# Interface review of a minibinder against a DinB-like protein

The target was a DinB-like domain-containing protein from Chloroflexota, and the sequence used may be only one domain of it.

Target sequence: MRLAEKKGRVLMTTDVNIDNLIAEVEEVVAKGIAYVQDNAESEVKIDIWTPREVLCHWIYWHAATAEGMETAASGEGPHRIYADTDEMNARSVGRKSGVSVAWLVEEMEELQERLASAARAMPDINAVVVVRGDGSEATGAQRLETIVQHWNEHLGEMAEAAAQA

The site was a mostly helical surface bordered by loops, with charged side chains such as E70, R95, E107, E110 and R114 alongside a hydrophobic patch at V99 and W103. The 76-residue binder initially met it mainly through helices 2 and 3.

Starting design: MTREEAKKRLSYLFDKAGRAFKNGDAEAYDAAIDEIYAVKYNYLTLSDVREVYLDFKRRAAESRGEEDGSSGRSEI

The predicted pose of the binder on its target:
Amino acid sequence: MRLAEKKGRVLMTTDVNIDNLIAEVEEVVAKGIAYVQDNAESEVKIDIWTPREVLCHWIYWHAATAEGMETAASGEGPHRIYADTDEMNARSVGRKSGVSVAWLVEEMEELQERLASAARAMPDINAVVVVRGDGSEATGAQRLETIVQHWNEHLGEMAEAAAQA
Amino acid sequence: MTREEAKKRLSYLFDKAGRAFKNGDAEAYDAAIDEIYAVKYNYLTLSDVREVYLDFKRRAAESRGEEDGSSGRSEI
Repeated sequence: MRLAEKKGRVLMTTDVNIDNLIAEVEEVVAKGIAYVQDNAESEVKIDIWTPREVLCHWIYWHAATAEGMETAASGEGPHRIYADTDEMNARSVGRKSGVSVAWLVEEMEELQERLASAARAMPDINAVVVVRGDGSEATGAQRLETIVQHWNEHLGEMAEAAAQA
Repeated sequence: MTREEAKKRLSYLFDKAGRAFKNGDAEAYDAAIDEIYAVKYNYLTLSDVREVYLDFKRRAAESRGEEDGSSGRSEI
């Protein structure tokens, strides 16, 4: 039996969905980084955000997810978000005002490695890792699925907005 | 704030956020997180932040591994 980078050989035969989900997340993150790098100076907004600002928003949720996976795995419970989602999204962009795209890309790359490592280290990927301000919960598996869907939605919106500029 | 002052402040803030998290003090936790973001983005490089964060994680792990039956502290 050959283990991947963790103790995943045994879990991989039972948890093929987790490795597939992580690979899907890695793919959308690479696409998102490439798009934002190619459009680093764009002032074209997707609803209310430029490509740089979308990356700021992505960084927040990656960090919250990875943190929650780590604390859930250690038995200390999920990451808790006290504000509603719209408020936290706006705050996540405002906190990064003036930060260069290069800095943000490096941060996102490190966060993706952290997230993948945290996901593989969870004893149970179905444990709750995030509790939102409205009390809604998301498991590790649900967060990975949502990241893939959410990033693809934003990539589509950015492409449409650029075509209309 | 100097780079070295900012690194010390960040270390303190990681500890503060860890304590607030363990105590269930959401307001204190979020305030610490807000200041963490302000310090790292305005005064530090990503390499600096990683250095301070990994030191915080190492100290937390040593507390869990070196204490006589005491539980470790929160990891952030």

All structures and outcomes described here were predicted by computation, and none was measured in an experiment. Each step was made on the working design, meaning the best variant up to that point, and compared with it.

## Helix 2 and the C-terminal loop

The first step combined Y29S, Y37W and Y41K in binder helix 2. Y29 had rested against target H79 and Y37 against target R95, while Y41 had covered target K96, V99 and W103 and hydrogen-bonded to E107. The variant came out far behind in the prediction and was dropped. It could not be placed reliably on the target, so its contacts were unknown. Replacing so much of the contact surface probably undermined the interface, but no single mutation could be blamed.

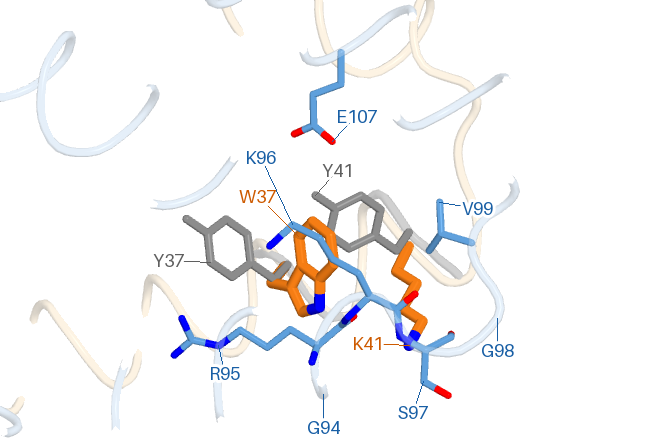
Y41K and Y37W, laid onto the earlier pose near target R95, K96, V99 and E107, with old side chains gray, new ones orange and target residues blue. Only one of the repeated predictions is pictured each time, with dashes for its possible hydrogen bonds; the text goes by what most predictions agree on, which may be fewer bonds.

Next, R73H changed a residue in the binder's C-terminal loop that had no persistent contact with the target. The mutation was expected to help and entered the working design. Histidine found no steady partner either, so the contacts did not explain the gain.

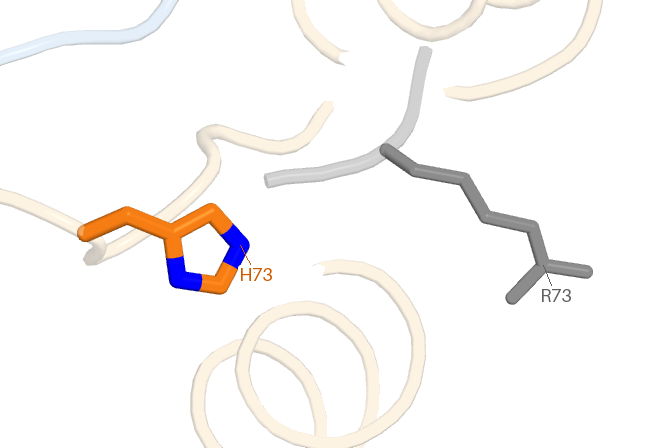
R73H, with the old binder laid onto the new pose and no target residue near enough to draw.

## Helix 3, the loop and the W103 patch

K57N replaced a helix 3 lysine that formed salt bridges with target E67 and E70, close to the like charge of target R114. It came out behind, and lysine stayed. Asparagine made no lasting contact, the pose shifted, and binder Y53 lost a hydrogen bond to target E67. A short, neutral side chain probably could not hold the helix against this acidic patch.

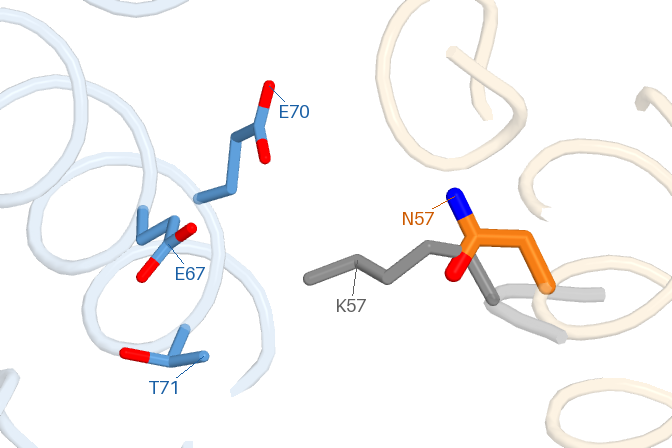
K57N beside target E67, E70 and T71.

G72Y put an aromatic ring on a binder loop position that had no steady target contact. The mutation was expected to hurt and was set aside. Tyrosine gained no contact, which left the cause unclear.

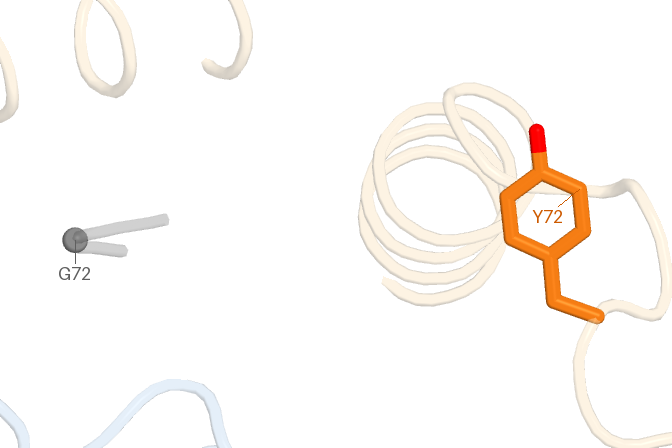
G72Y, with the old binder superposed on the new pose and no target residue within drawing range.

Y41W enlarged the helix 2 residue that lay on target K96, V99 and W103 and hydrogen-bonded to E107. The prediction put it behind the working design, so Y41 remained. Tryptophan still met V99 and W103 but lost K96 and the hydrogen bond, while binder Y37 bonded to E107 instead. Tyrosine seemed to suit this patch because its ring covered the hydrophobic surface while its hydroxyl could reach the neighboring carboxylate.

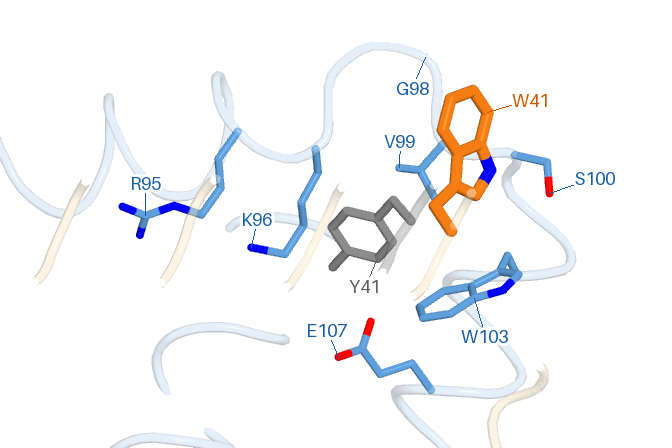
Y41W among target K96, V99, W103 and E107.

## The target's Y82 loop and R95

F21Y added a hydroxyl to a helix 1 phenylalanine that packed against target R80 and Y82 and made a backbone hydrogen bond to Y82. This step came out ahead and was carried forward. The tyrosine's clear contact in this model was a hydrogen bond to the backbone of R80. That bond plausibly outweighed losses elsewhere, where binder Y53 gave up its hydrogen bond to target E67 and its packing against R114.

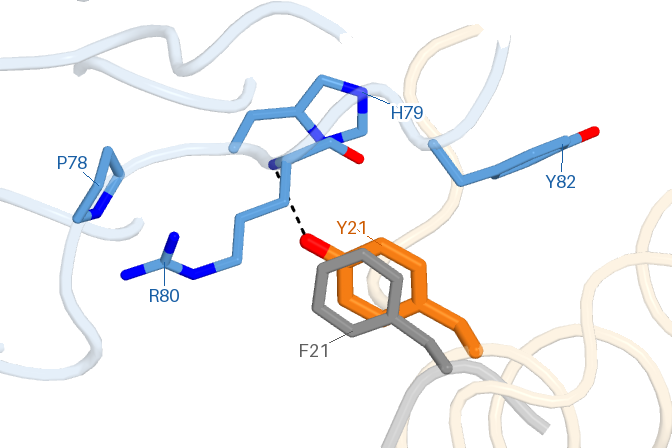
F21Y next to target P78, H79, R80 and Y82.

D30F exchanged a helix 2 aspartate, salt-bridged to target R91 and R95, for a hydrophobic ring. It was expected to help, and the working design took it on. Phenylalanine nestled against target Y82, A83, M88 and R91. Binder Y21 gained packing against target R80, although binder I33 and Y37 lost theirs against target R95 and K96, respectively. Burying this largely nonpolar surface was probably worth more than the salt bridges, which often contribute little when exposed to water.

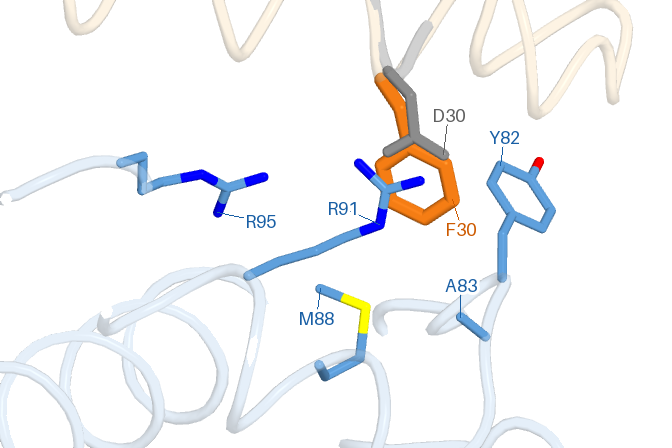
D30F with target Y82, A83, M88, R91 and R95.

Y37H placed a smaller ring where the binder's tyrosine leaned on target R95. It came out about level, and tyrosine was retained. Histidine leaned on the same arginine, and binder Y21 picked up contact with target H79. Either ring apparently gave R95 an adequate surface.

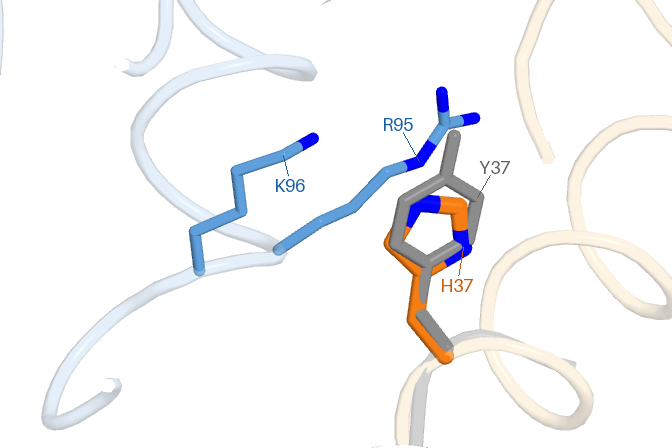
Y37H near target R95 and K96.

A26F enlarged a helix 2 alanine that sat against target Y82. The variant fell behind in the prediction and was not kept. Phenylalanine reached only that same residue, while binder Y21 lost its packing against target R80. The extra bulk may have disturbed the fit along the target's loop.

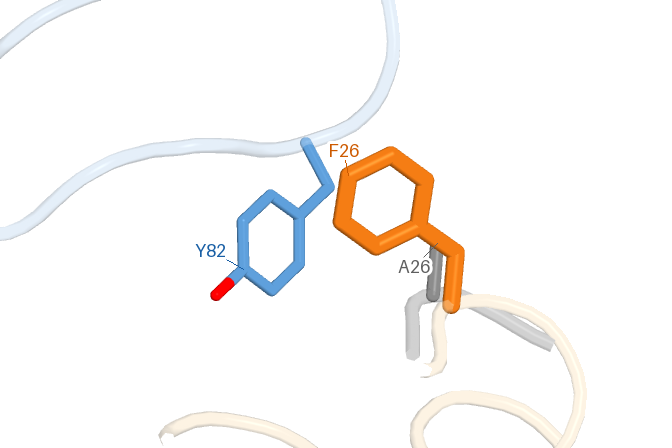
A26F beside target Y82.

The next step joined Y21S, Y41T and L44M. Binder Y21 had packed and hydrogen-bonded at target R80 and Y82, Y41 had engaged target K96, V99, W103 and E107, and L44, in a binder loop, had grazed W103. Together the mutations were expected to hurt, and none was adopted. Serine kept only the backbone hydrogen bond to Y82, threonine kept only V99 and W103, and methionine remained peripheral. Binder I33 gained contact with target R95, and binder Y37 with K96 and E107. Losing the tyrosines was the likely cost, though the individual effects were not separated.

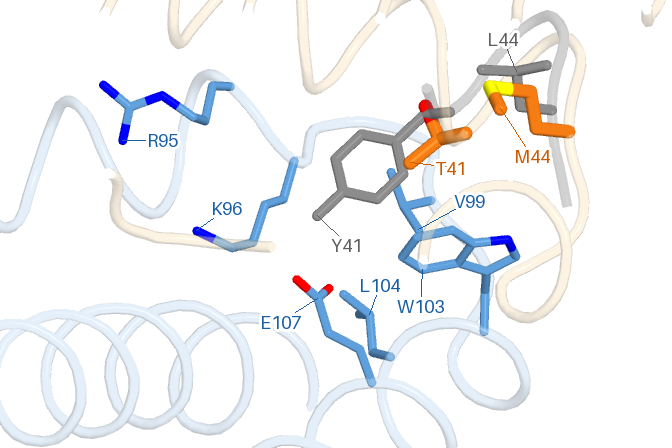
Y41T and L44M near target K96, V99, W103 and E107.

D34P replaced a helix 2 aspartate that paired with target R91 and R95. It came out behind, leaving the working design unchanged. Proline only brushed R95, and new contacts from binder Y21 to target H79 and from binder I33 to R95 did not compensate. The salt bridges were gone, but proline also lacks a backbone amide hydrogen and may have strained the helix.

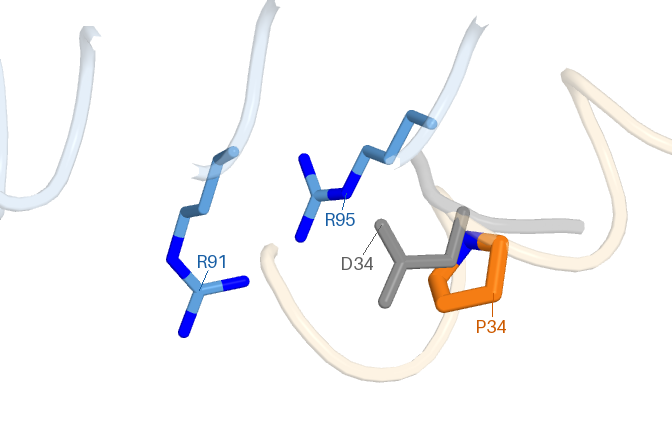
D34P facing target R91 and R95.

## The surfaces around target R95 and E67

Another step combined I33M, Y37H and S74V. In binder helix 2, I33 had lightly touched target R95 and Y37 had packed against it, while S74 in the binder's loop had no regular partner. The combination came out ahead and became the working design. M33 and H37 behaved much like their predecessors, and V74 made a backbone hydrogen bond to target E67. Binder Y21 added packing against target H79, as did binder Y41 against E107, and binder Y53 regained its bond to E67. Binder K57 lost its salt bridge to target E70 but also escaped the like charge of R114. A better overall seating may have explained the gain. Y37H alone had made little difference, and no single mutation could be credited.

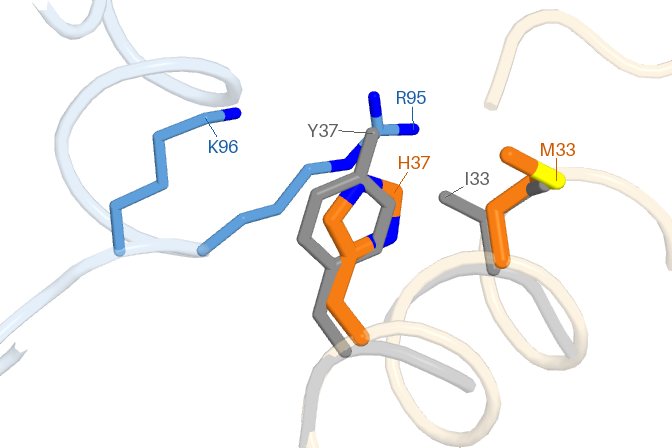
Y37H and I33M alongside target R95 and K96.

Y53F removed the hydroxyl from a helix 3 tyrosine that hydrogen-bonded to target E67 and R114 and lay against R114. It was expected neither to help nor to hurt, so Y53 stayed. Phenylalanine preserved the packing, while binder E75 gained a hydrogen bond to target Y60 and lost a salt bridge to R95. The hydroxyl's bonds appeared dispensable.

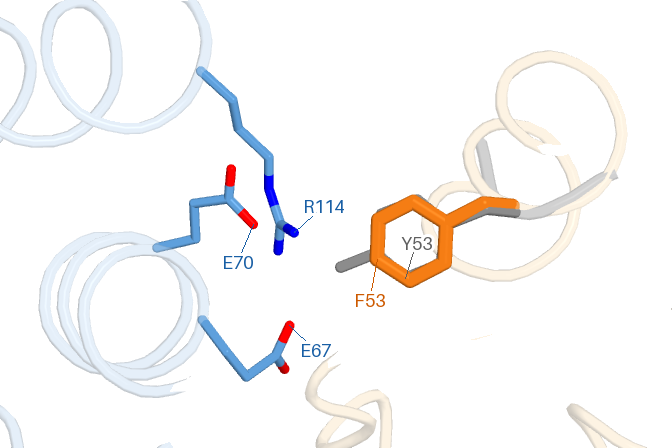
Y53F with target E67, E70 and R114.

G72S altered the binder's loop glycine, which by then skimmed target E67 and E76. The prediction was essentially unchanged, and glycine was kept. Serine made the same glancing contacts, and binder E75 lost its salt bridge to target R95. The position seemed to accept a small side chain more readily than the earlier tyrosine, although the surrounding design had changed in between.

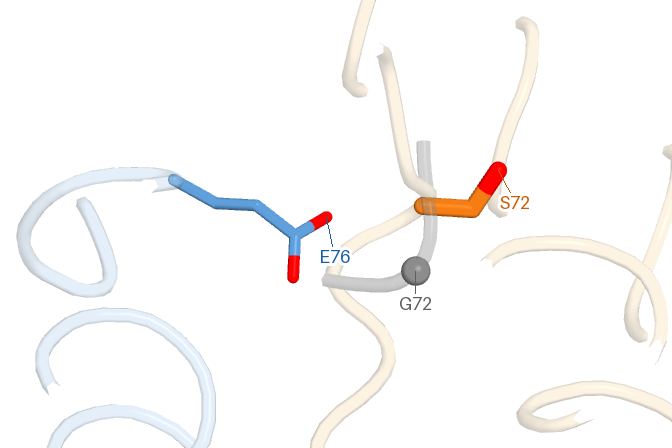
G72S near target E76.

D34Q neutralized the helix 2 aspartate, which at this stage formed a salt bridge with target R95. It came out about even and was not carried forward. Glutamine made only marginal contact with R95. Since losing the charge cost little here, the earlier penalty for proline more likely arose from its effect on the helix.

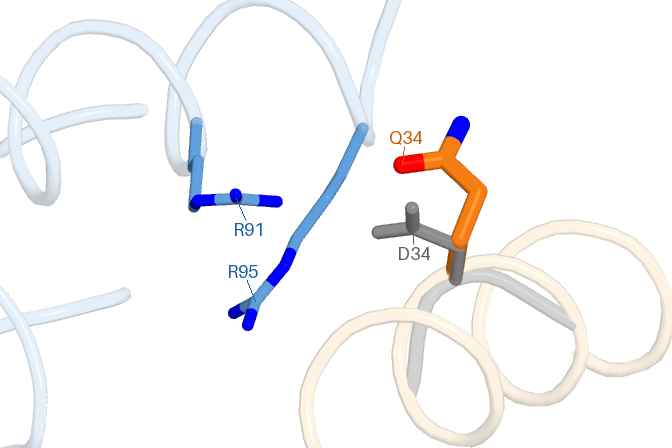
D34Q beside target R91 and R95.

## The interface as a whole

The best design overall carried F21Y, D30F, I33M, Y37H, R73H and S74V. It came out far ahead of the start in the prediction, with a confidently modelled interface.

Final design: MTREEAKKRLSYLFDKAGRAYKNGDAEAYFAAMDEIHAVKYNYLTLSDVREVYLDFKRRAAESRGEEDGSSGHVEI

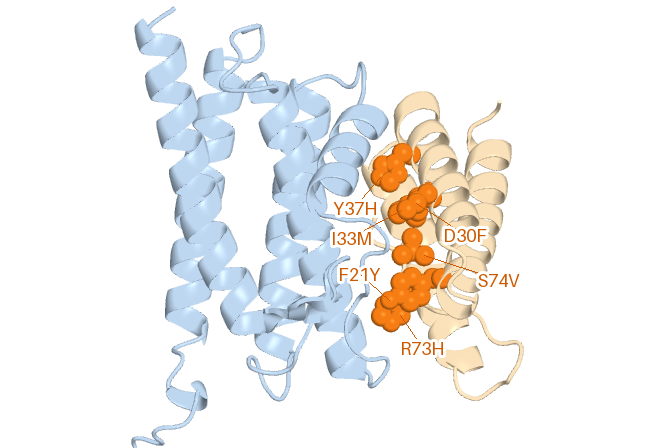
The final complex, with the target pale blue, the binder pale orange and side chains that differ from the start as orange spheres.

The predictions favored aromatic residues at binder positions 21, 30 and 41: a tyrosine reaching the backbone of target R80, a phenylalanine on the surface around target Y82 and M88, and a tyrosine spanning target W103 and E107. They also favored lysine over asparagine at binder position 57, opposite target E67. Binder position 37 accepted tyrosine or histidine, 53 tyrosine or phenylalanine, and 34 aspartate or glutamine.

Other modelled contacts were never varied. Binder K40, R50 and R64 paired with target E107, E110 and E76, respectively, and binder L46 lay against target W103. The binder's tail also joined the final interface, with H73 and E75 hydrogen-bonding to target H79, though its contribution was not isolated.

The predictions argued against proline in helix 2 at position 34, bulky rings at binder positions 26 and 72, tryptophan at 41, and combinations that replaced several interface tyrosines at once.